# Tuning a two-helix minibinder against a bacterial hydrolase

The target is a hydrolase from Pseudomonadota: MLSGRRLDLLDPAPHDIAVADIAHGLARVARWNGQTRGPHVFSVAQHSLLVEAVGRHIAPGCTAADSLELLLHDAPEYVVGDIISPLKAAIGDAYRGVELRLLAAIRRRFGLAEPSPTLAALVKRADRCAAHLEAVRLAGFAPDEAALYFGQAADLPDPVLALAEPWPTAEAEARFLDRFQDLCRT

The starting minibinder has 69 residues: QEEIKKFLNFLNKIEDALDDYRDYLFYLQSRADDGDEELARIIAEALKFIAYLMQIVEQEKEIAIKELQ

Predicted starting complex, target first:
């Protein structure tokens, strides 16, 4: 379906995974069910770039592998999409199994180890900080609402805050791919 | 340290479930009839409760991670 590759969702193989397919798919998955301000959807591709930047800010000692884990944390969504919450809740453990196996295959494809508990916690914290910023800037939440639902705001520098301004789809795709390639060189 | 890693895994599962439930409540809120004030109130209270539970789980995870270091 994607780049002409067939991916077995029940037993995904690393060799069927290409970063170009990930970038293409994530740029076309909308955050907040598309209910965001402005002319462009805020894509999961752009969200992934924001999370990676937030993670680097919170933990300046991040390695390239740590940054790849941050960038790729939502990568399975290029296949499964951003499934609406009632369906995810109804499917339960089966959905999580598919998502986790996809993420494991993605890690194997790109030479990433299972994250340490510390790295996994950083990814979760960065994701919540990104969600807070997105909620306030894009999705119509008041700051105190965002703090309640997504956790405390991080003190983020202007270059990171700028990543919350939605890009056209083609730009989001290109920037995701460029960042991935830069991290692989280091 | 195996017991702390098992506890962390348990906390991660709880956190994932709470995230899913919060998102489900957001979905219900977006679909609610604007005139159904009782449903809106119930959803808002549930969201506050979920947020409180999330804070507790996050605090327990921080403690557990420090114990592994």
């Amino acid at each position: 379906m994607l780049s002409g590759r067939r991916l077995d969702l029940l037993d995904p193989a690393p060799h069927d995974i290409a970063v170009a397919d990930i970038a293409h798919g994530l740029a076309r998955v909308a955050r907040w069910n598309g209910q965001t301000r402005g002319p462009h959807v805020f894509s999961v591709a752009q969200h992934s770039l924001l999370v990676e930047a937030v993670g680097r800010h919170i933990a300046p000692g991040c390695t390239a592998a740590d940054s790849l884990e941050l960038l790729l944390h939502d990568a399975p969504e290029y296949v499964v999409g951003d499934i609406i919450s009632p369906l995810k809740a109804a499917i339960g453990d089966a959905y999580r199994g598919v998502e986790l196996r996809l993420l494991a295959a993605i890690r194997r494809r790109f030479g990433l180890a299972e994250p340490s508990p510390t790295l996994a916690a950083l990814v979760k914290r960065a994701d919540r900080c990104a969600a807070h910023l997105e909620a306030v800037r894009l999705a119509g939440f008041a700051p105190d609402e965002a703090a309640l639902y997504f956790g405390q705001a991080a003190d983020l520098p202007d270059p990171v805050l700028a990543l919350a301004e939605p890009w056209p789809t083609a730009e989001a795709e290109a920037r995701f791919l460029d960042r991935f390639q830069d991290l692989c060189r280091t | 340290q195996e017991e702390i890693k098992k506890f962390l895994n348990f906390l991660n599962k709880i956190e994932d479930a709470l995230d899913d439930y919060r998102d489900y409540l957001f979905y219900l809120q977006s679909r609610a009839d604007d005139g159904d004030e009782e449903l809106a109130r119930i959803i808002a209270e549930a969201l506050k409760f979920i947020a409180y539970l999330m804070q507790i789980v996050e605090q327990e995870k921080e403690i557990a991670i420090k114990e592994l270091q």

The site centres on a target helix that offers Pro117, Thr118, Ala121 and Leu122 for packing, followed by positively charged Lys124, Arg125 and Arg128. Around it lie hydrophobic Leu148 and Tyr149, charged Arg96, and loop residues including Ala59 and Gln152.

All structures and binding outcomes here are computed predictions, with nothing measured. Each variant is built on the baseline, the best design so far. The starting design has no reliable placement on the target.

## 1. Variant R22H/L47V/L68M

Q: What happens when R22H/L47V/L68M alters both binder helices?

A: The set is predicted to be damaging, so the starting design stays. Neither design docks convincingly, leaving no contacts to explain the difference.

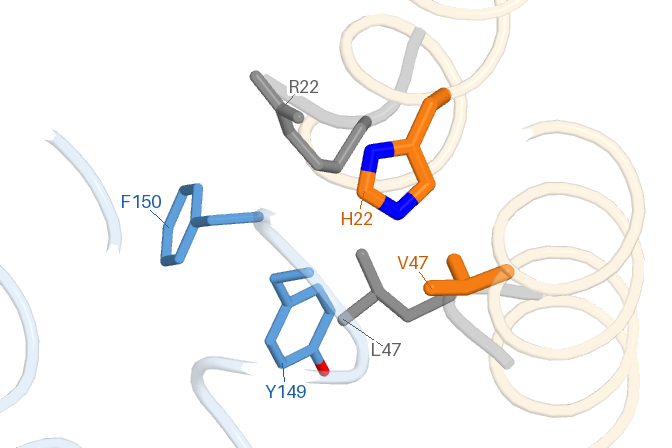
R22H and L47V near target Tyr149 and Phe150, with old side chains gray, new ones orange and target residues blue. These views use one predicted model apiece and draw its polar contacts as dashes; the text follows the consensus of the predictions, so the two can differ.

## 2. Variant E15S/R22F/K61Q/E62D

Q: How does replacing four charged residues through E15S/R22F/K61Q/E62D fare?

A: It is predicted to be advantageous and becomes the baseline. A defined pose appears, with binder Phe22 against target Tyr149 and Phe150, and binder Ser15 against target Lys124. In helix 2, Asp62 forms a salt bridge with target Arg125, while Gln61 grazes target Ala121. Aromatic packing and charge pairing plausibly both help.

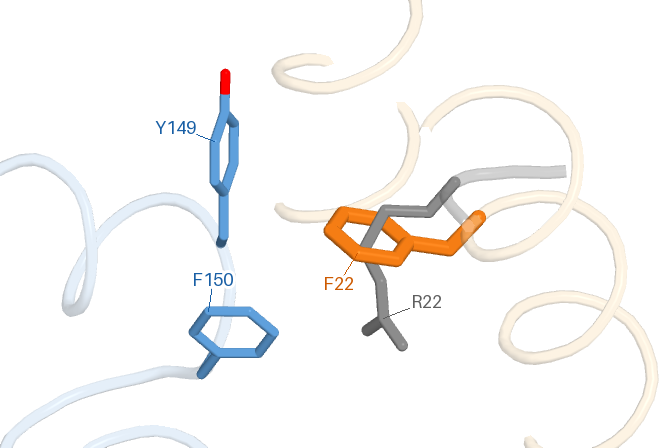
R22F beside target Tyr149 and Phe150.

## 3. Variant K5E/L8A/L39A

Q: What if K5E/L8A/L39A reverses a charge and trims two leucines?

A: This combination is predicted to be advantageous and is carried forward. Where binder Lys5 only brushed target Pro117, Glu5 hydrogen-bonds to the backbone and side chain of target Thr118, possibly anchoring helix 1. Binder Ala8 keeps leucine's packing partners, and position 39 has no lasting contact. The pose also shifts, pairing binder Asp19 with target Arg128 and taking binder Phe22 off target Phe150.

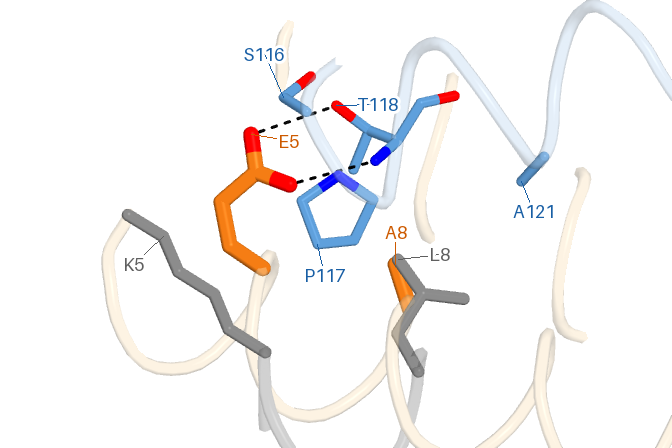
L8A and K5E near target Pro117, Thr118 and Ala121.

## 4. Variant S15R/D20Y/D62N

Q: What does making the binder more positive with S15R/D20Y/D62N do?

A: The change is predicted to be severely damaging, and the pose becomes uncertain. Binder Asp20 and Asp62 had formed salt bridges with target Arg96 and Arg125, respectively. Removing both while adding arginine near target Lys124 probably spoils the charge match.

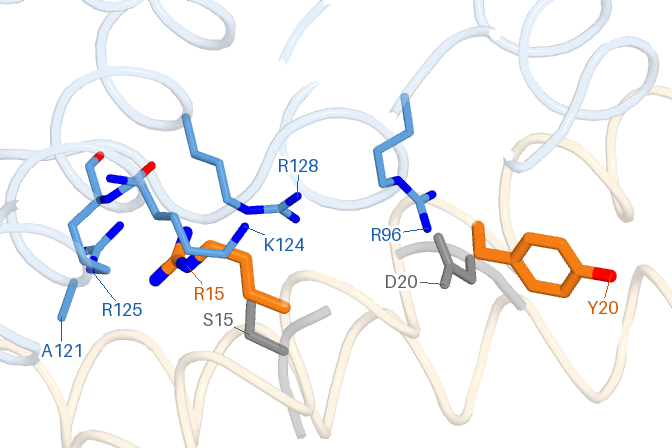
D20Y and S15R overlaid on the baseline pose, near target Arg96, Lys124, Arg125 and Arg128.

## 5. Variant E5K/D16N/Q55K

Q: How does E5K/D16N/Q55K, which restores the binder's original Lys5, compare?

A: It is predicted to be strongly damaging, with no dependable docking. In the baseline, binder Glu5 bonds to target Thr118, Asp16 pairs with target Lys124, and Gln55 rests on target Gln152. Variant 2 docks with Lys5, so the combined changes may be responsible.

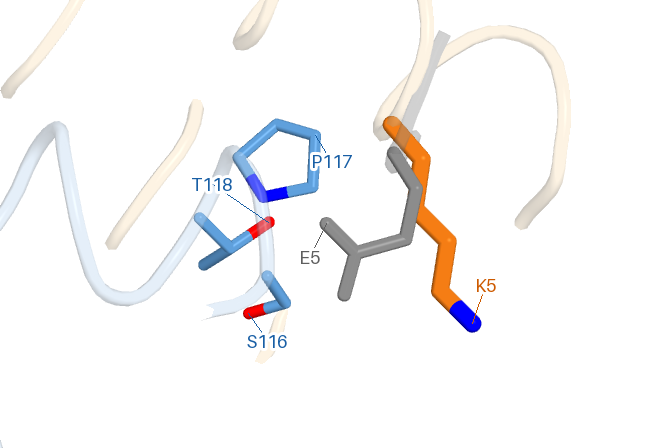
E5K beside target Ser116, Pro117 and Thr118.

## 6. Variant E5Q/L47A/Q61N/L68E

Q: What comes of E5Q/L47A/Q61N/L68E, mostly in binder helix 2?

A: These mutations are predicted to be highly damaging, and the binder's position is unresolved. Gln5 lacks the charge Glu5 presented to target Thr118, while Glu68 replaces a leucine that packed against that threonine. Shortening binder residues 47 and 61 may also loosen contact with target Leu148 and Ala121.

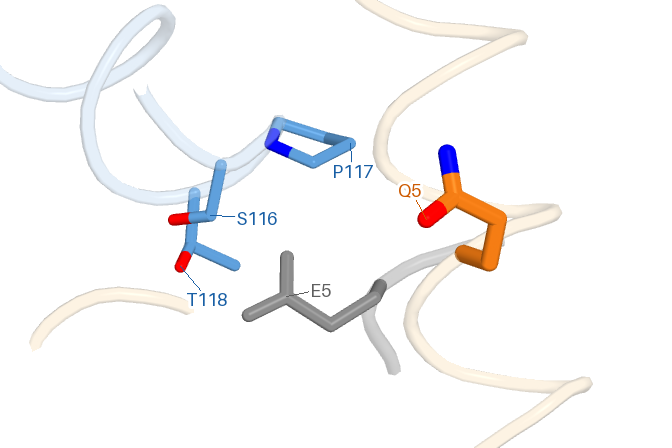
E5Q overlaid on the baseline pose, beside target Ser116, Pro117 and Thr118.

## 7. Variant E5P/I65V

Q: How does the binder respond to E5P/I65V, near its two ends?

A: The pair is predicted to be very damaging, and no clear pose remains. Proline cannot reproduce binder Glu5's hydrogen bonds and may distort helix 1. Valine has less reach than binder Ile65, which sat against target Ala121 and Leu122. Either loss could matter.

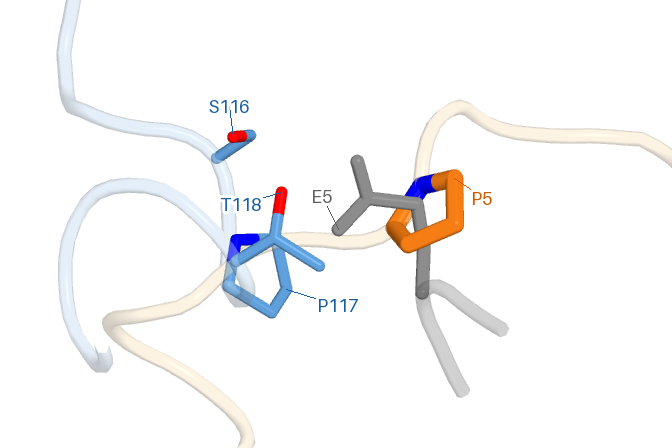
E5P overlaid on the baseline pose, near target Ser116, Pro117 and Thr118.

## 8. Variant E3R/L47M

Q: What is the effect of E3R/L47M, one mutation per helix?

A: It is predicted to be strongly advantageous and sets a new baseline. Binder Leu47 only skimmed target Leu148, whereas Met47 lies against target Tyr149. Methionine's flexible, sulfur-containing chain suits aromatic rings, which may explain the gain. Binder position 3 has no stable contact either way, though Arg3 could contribute indirectly.

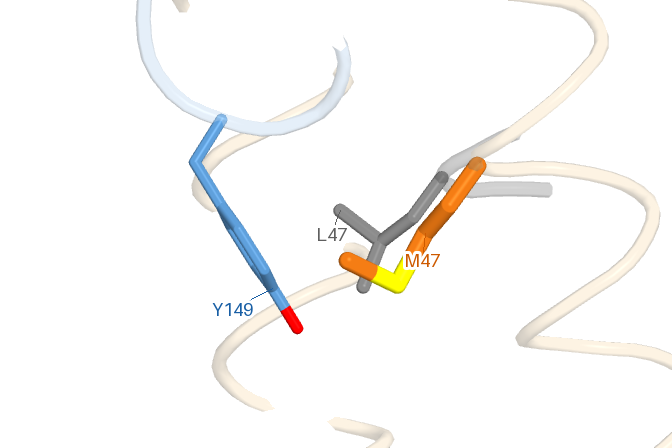
L47M beside target Tyr149.

## 9. Variant N9A/K48R/E67L

Q: Where does N9A/K48R/E67L take the design?

A: The trio is predicted to be severely damaging. Binder Ala9 still meets target Pro117, as Asn9 did. Binder position 48 loses a faint contact with target Leu148, and position 67 has no regular partner. Binder Phe22 also leaves Leu148, which may contribute.

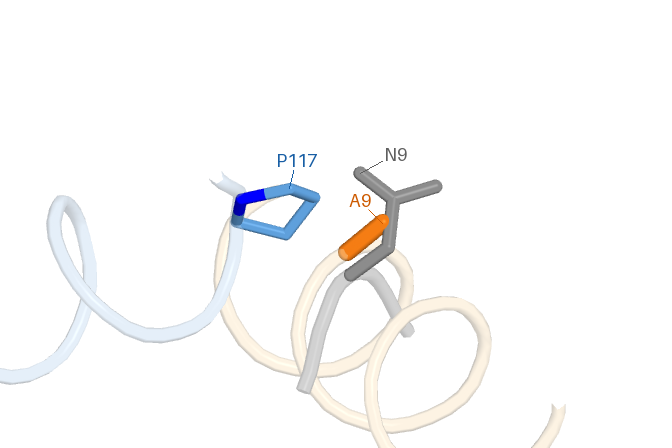
N9A beside target Pro117.

## 10. Variant F26V/A51S

Q: What if F26V/A51S removes a ring and adds a hydroxyl?

A: The exchange is predicted to be advantageous, and both mutations join the baseline. Binder Ser51 keeps alanine's packing against target Leu148 and adds a hydrogen bond to its backbone. That bond may outweigh the reduced contact at binder position 26, where valine only grazes target Tyr149.

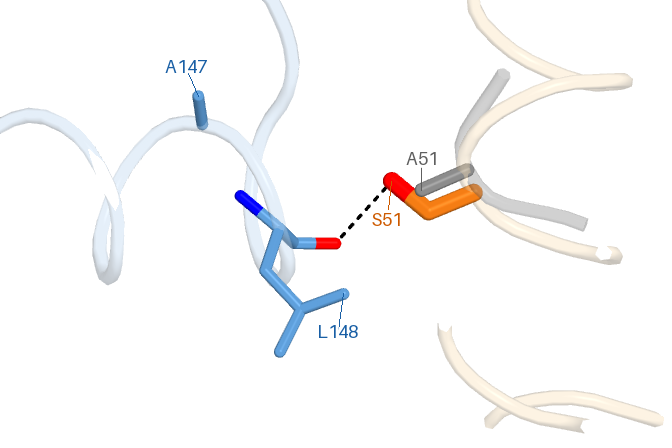
A51S near target Ala147 and Leu148.

## 11. Variant D19E/D20H/L68R/Q69D

Q: How does rearranging charges through D19E/D20H/L68R/Q69D turn out?

A: It is predicted to be highly damaging, leaving no trustworthy pose. Binder Asp19 and Asp20 had paired with target Arg128 and Arg96. Glutamate keeps the negative charge, but histidine does not. At the binder's tail, charged residues may fit poorly where Leu68 and Gln69 rested on target Thr118 and Ala59.

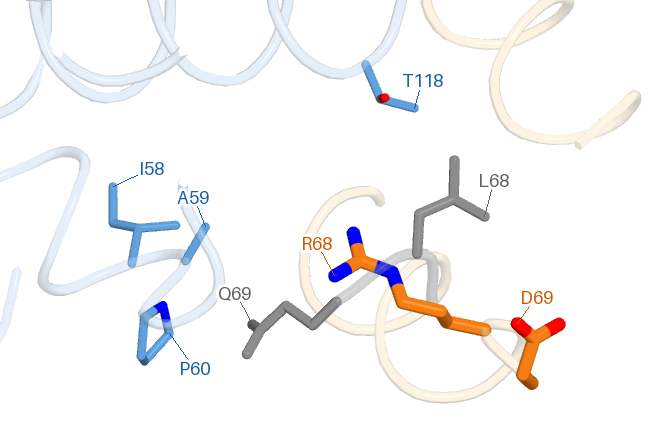
Q69D and L68R overlaid on the baseline pose, near target Ile58, Ala59, Pro60 and Thr118.

## 12. Variant N9A/M54L

Q: What does N9A/M54L do?

A: This pairing is predicted to be strongly damaging. Binder residue 9 still meets target Pro117, and residue 54 still brushes target Arg128. As in variant 9, binder Phe22 loses target Leu148, suggesting a disturbance beyond the mutated positions.

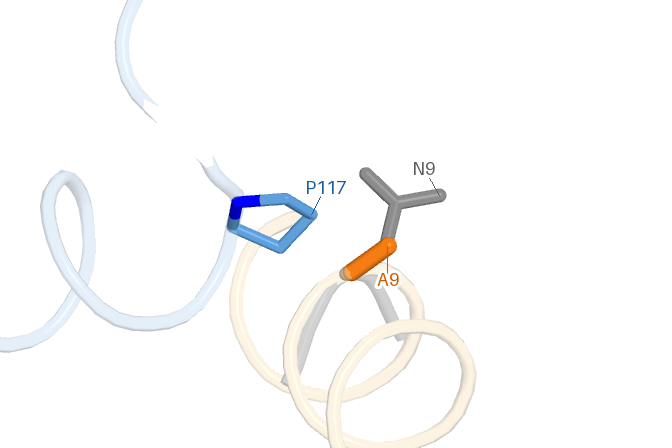
N9A next to target Pro117.

## 13. Variant I4T/E58I

Q: What follows when I4T/E58I changes polarity in both helices?

A: The result is predicted to be severely damaging, with docking no longer defined. Binder Glu58 had packed against target Arg125 and Arg128 and formed salt bridges with both, which isoleucine cannot do. That seems the likelier cause, since binder Ile4 hardly reached target Thr118.

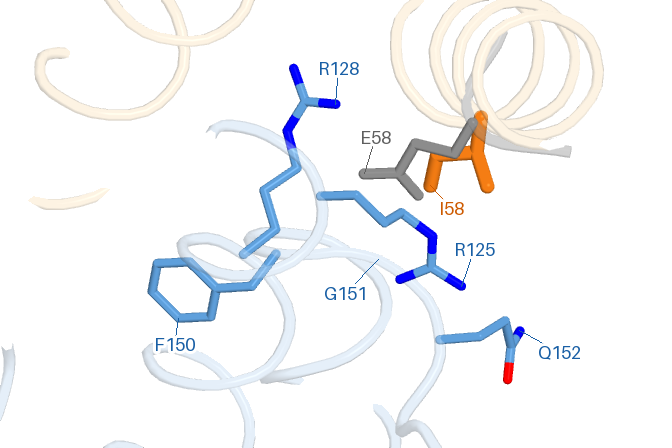
E58I near target Arg125, Arg128, Phe150 and Gln152.

## 14. Variant N9A/E67L

Q: How does N9A/E67L behave with binder Lys48 left in place?

A: It is predicted to be very damaging, even without K48R. Binder Ala9 retains contact with target Pro117 and Leu67 finds no steady partner, so the contacts do not explain the drop.

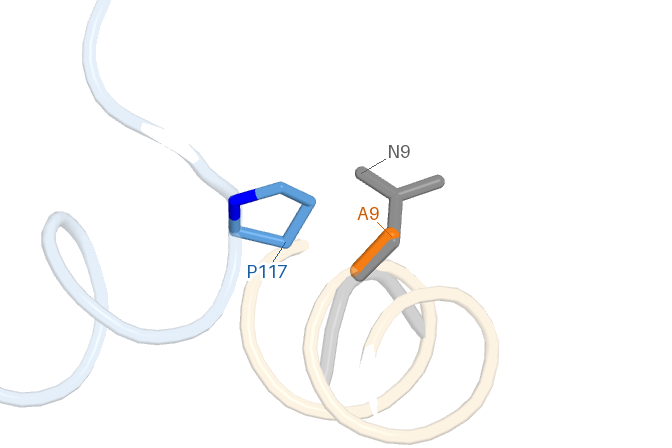
N9A with target Pro117.

## 15. Variant N9A/E37I

Q: And what about N9A/E37I?

A: This too is predicted to be highly damaging. Binder position 37 has no persistent contact, and position 9 still touches target Pro117. The repeated setbacks suggest that binder Asn9 matters, although N9A is never tested alone and the contacts offer no reason.

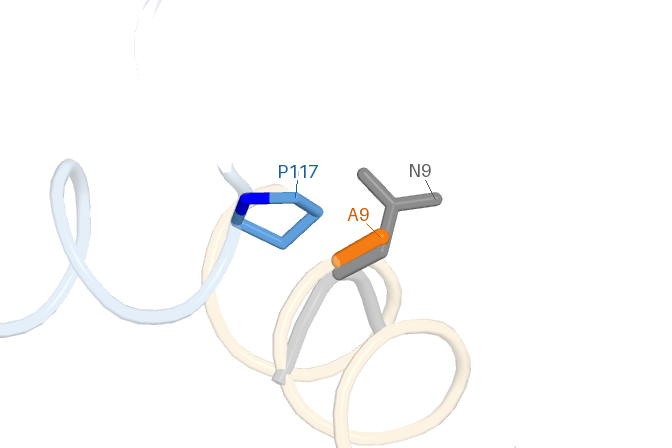
N9A near target Pro117.

## 16. Variant K48R/L53K

Q: What happens with K48R/L53K, midway along binder helix 2?

A: The two mutations are predicted to be strongly damaging, and the placement becomes unreliable. Binder Lys48 only skimmed target Leu148 and Leu53 had no stable target contact, so the interface explains little. Lys53 might disrupt packing between the binder's own helices.

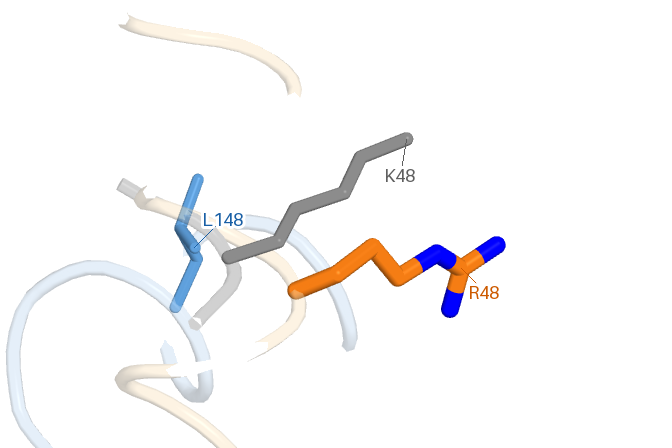
K48R overlaid on the baseline pose, beside target Leu148.

## What this target wants from a binder

The best design is variant 10, predicted to be far better than the start. It carries E3R/K5E/L8A/E15S/R22F/F26V/L39A/L47M/A51S/K61Q/E62D.

Its sequence is: QERIEKFANFLNKISDALDDYFDYLVYLQSRADDGDEEAARIIAEAMKFISYLMQIVEQEQDIAIKELQ

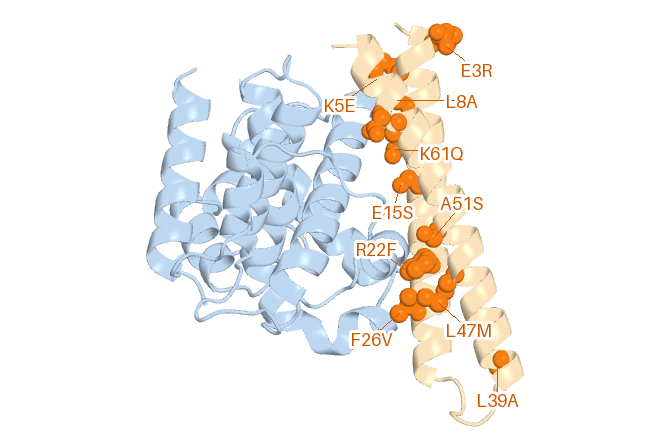
The final complex, with the target pale blue, the binder pale orange and side chains that differ from the start as orange spheres.

Because mutations always come in groups, individual roles are inferences. The predictions favor acidic side chains facing the target's positive charges: binder Asp16 for Lys124, Asp19 for Arg128, Asp20 for Arg96, Asp62 for Arg125, and Glu58 for both Arg125 and Arg128.

Around target Pro117 and Thr118, they favor hydrogen-bonding Glu5, small Ala8 and polar Asn9 and Asn12 on the binder. Its hydrophobic Ile65 and Leu68 cover target Ala121, Leu122 and Thr118. At target Leu148 and Tyr149, the preferred binder residues are aromatic Phe22, flexible Met47 and Ser51, which bonds to the target backbone.

The predictions disfavor combinations that strip out the interface acids, put charges at binder positions 53 or 68, shorten Ile65, or replace Asn9 with alanine.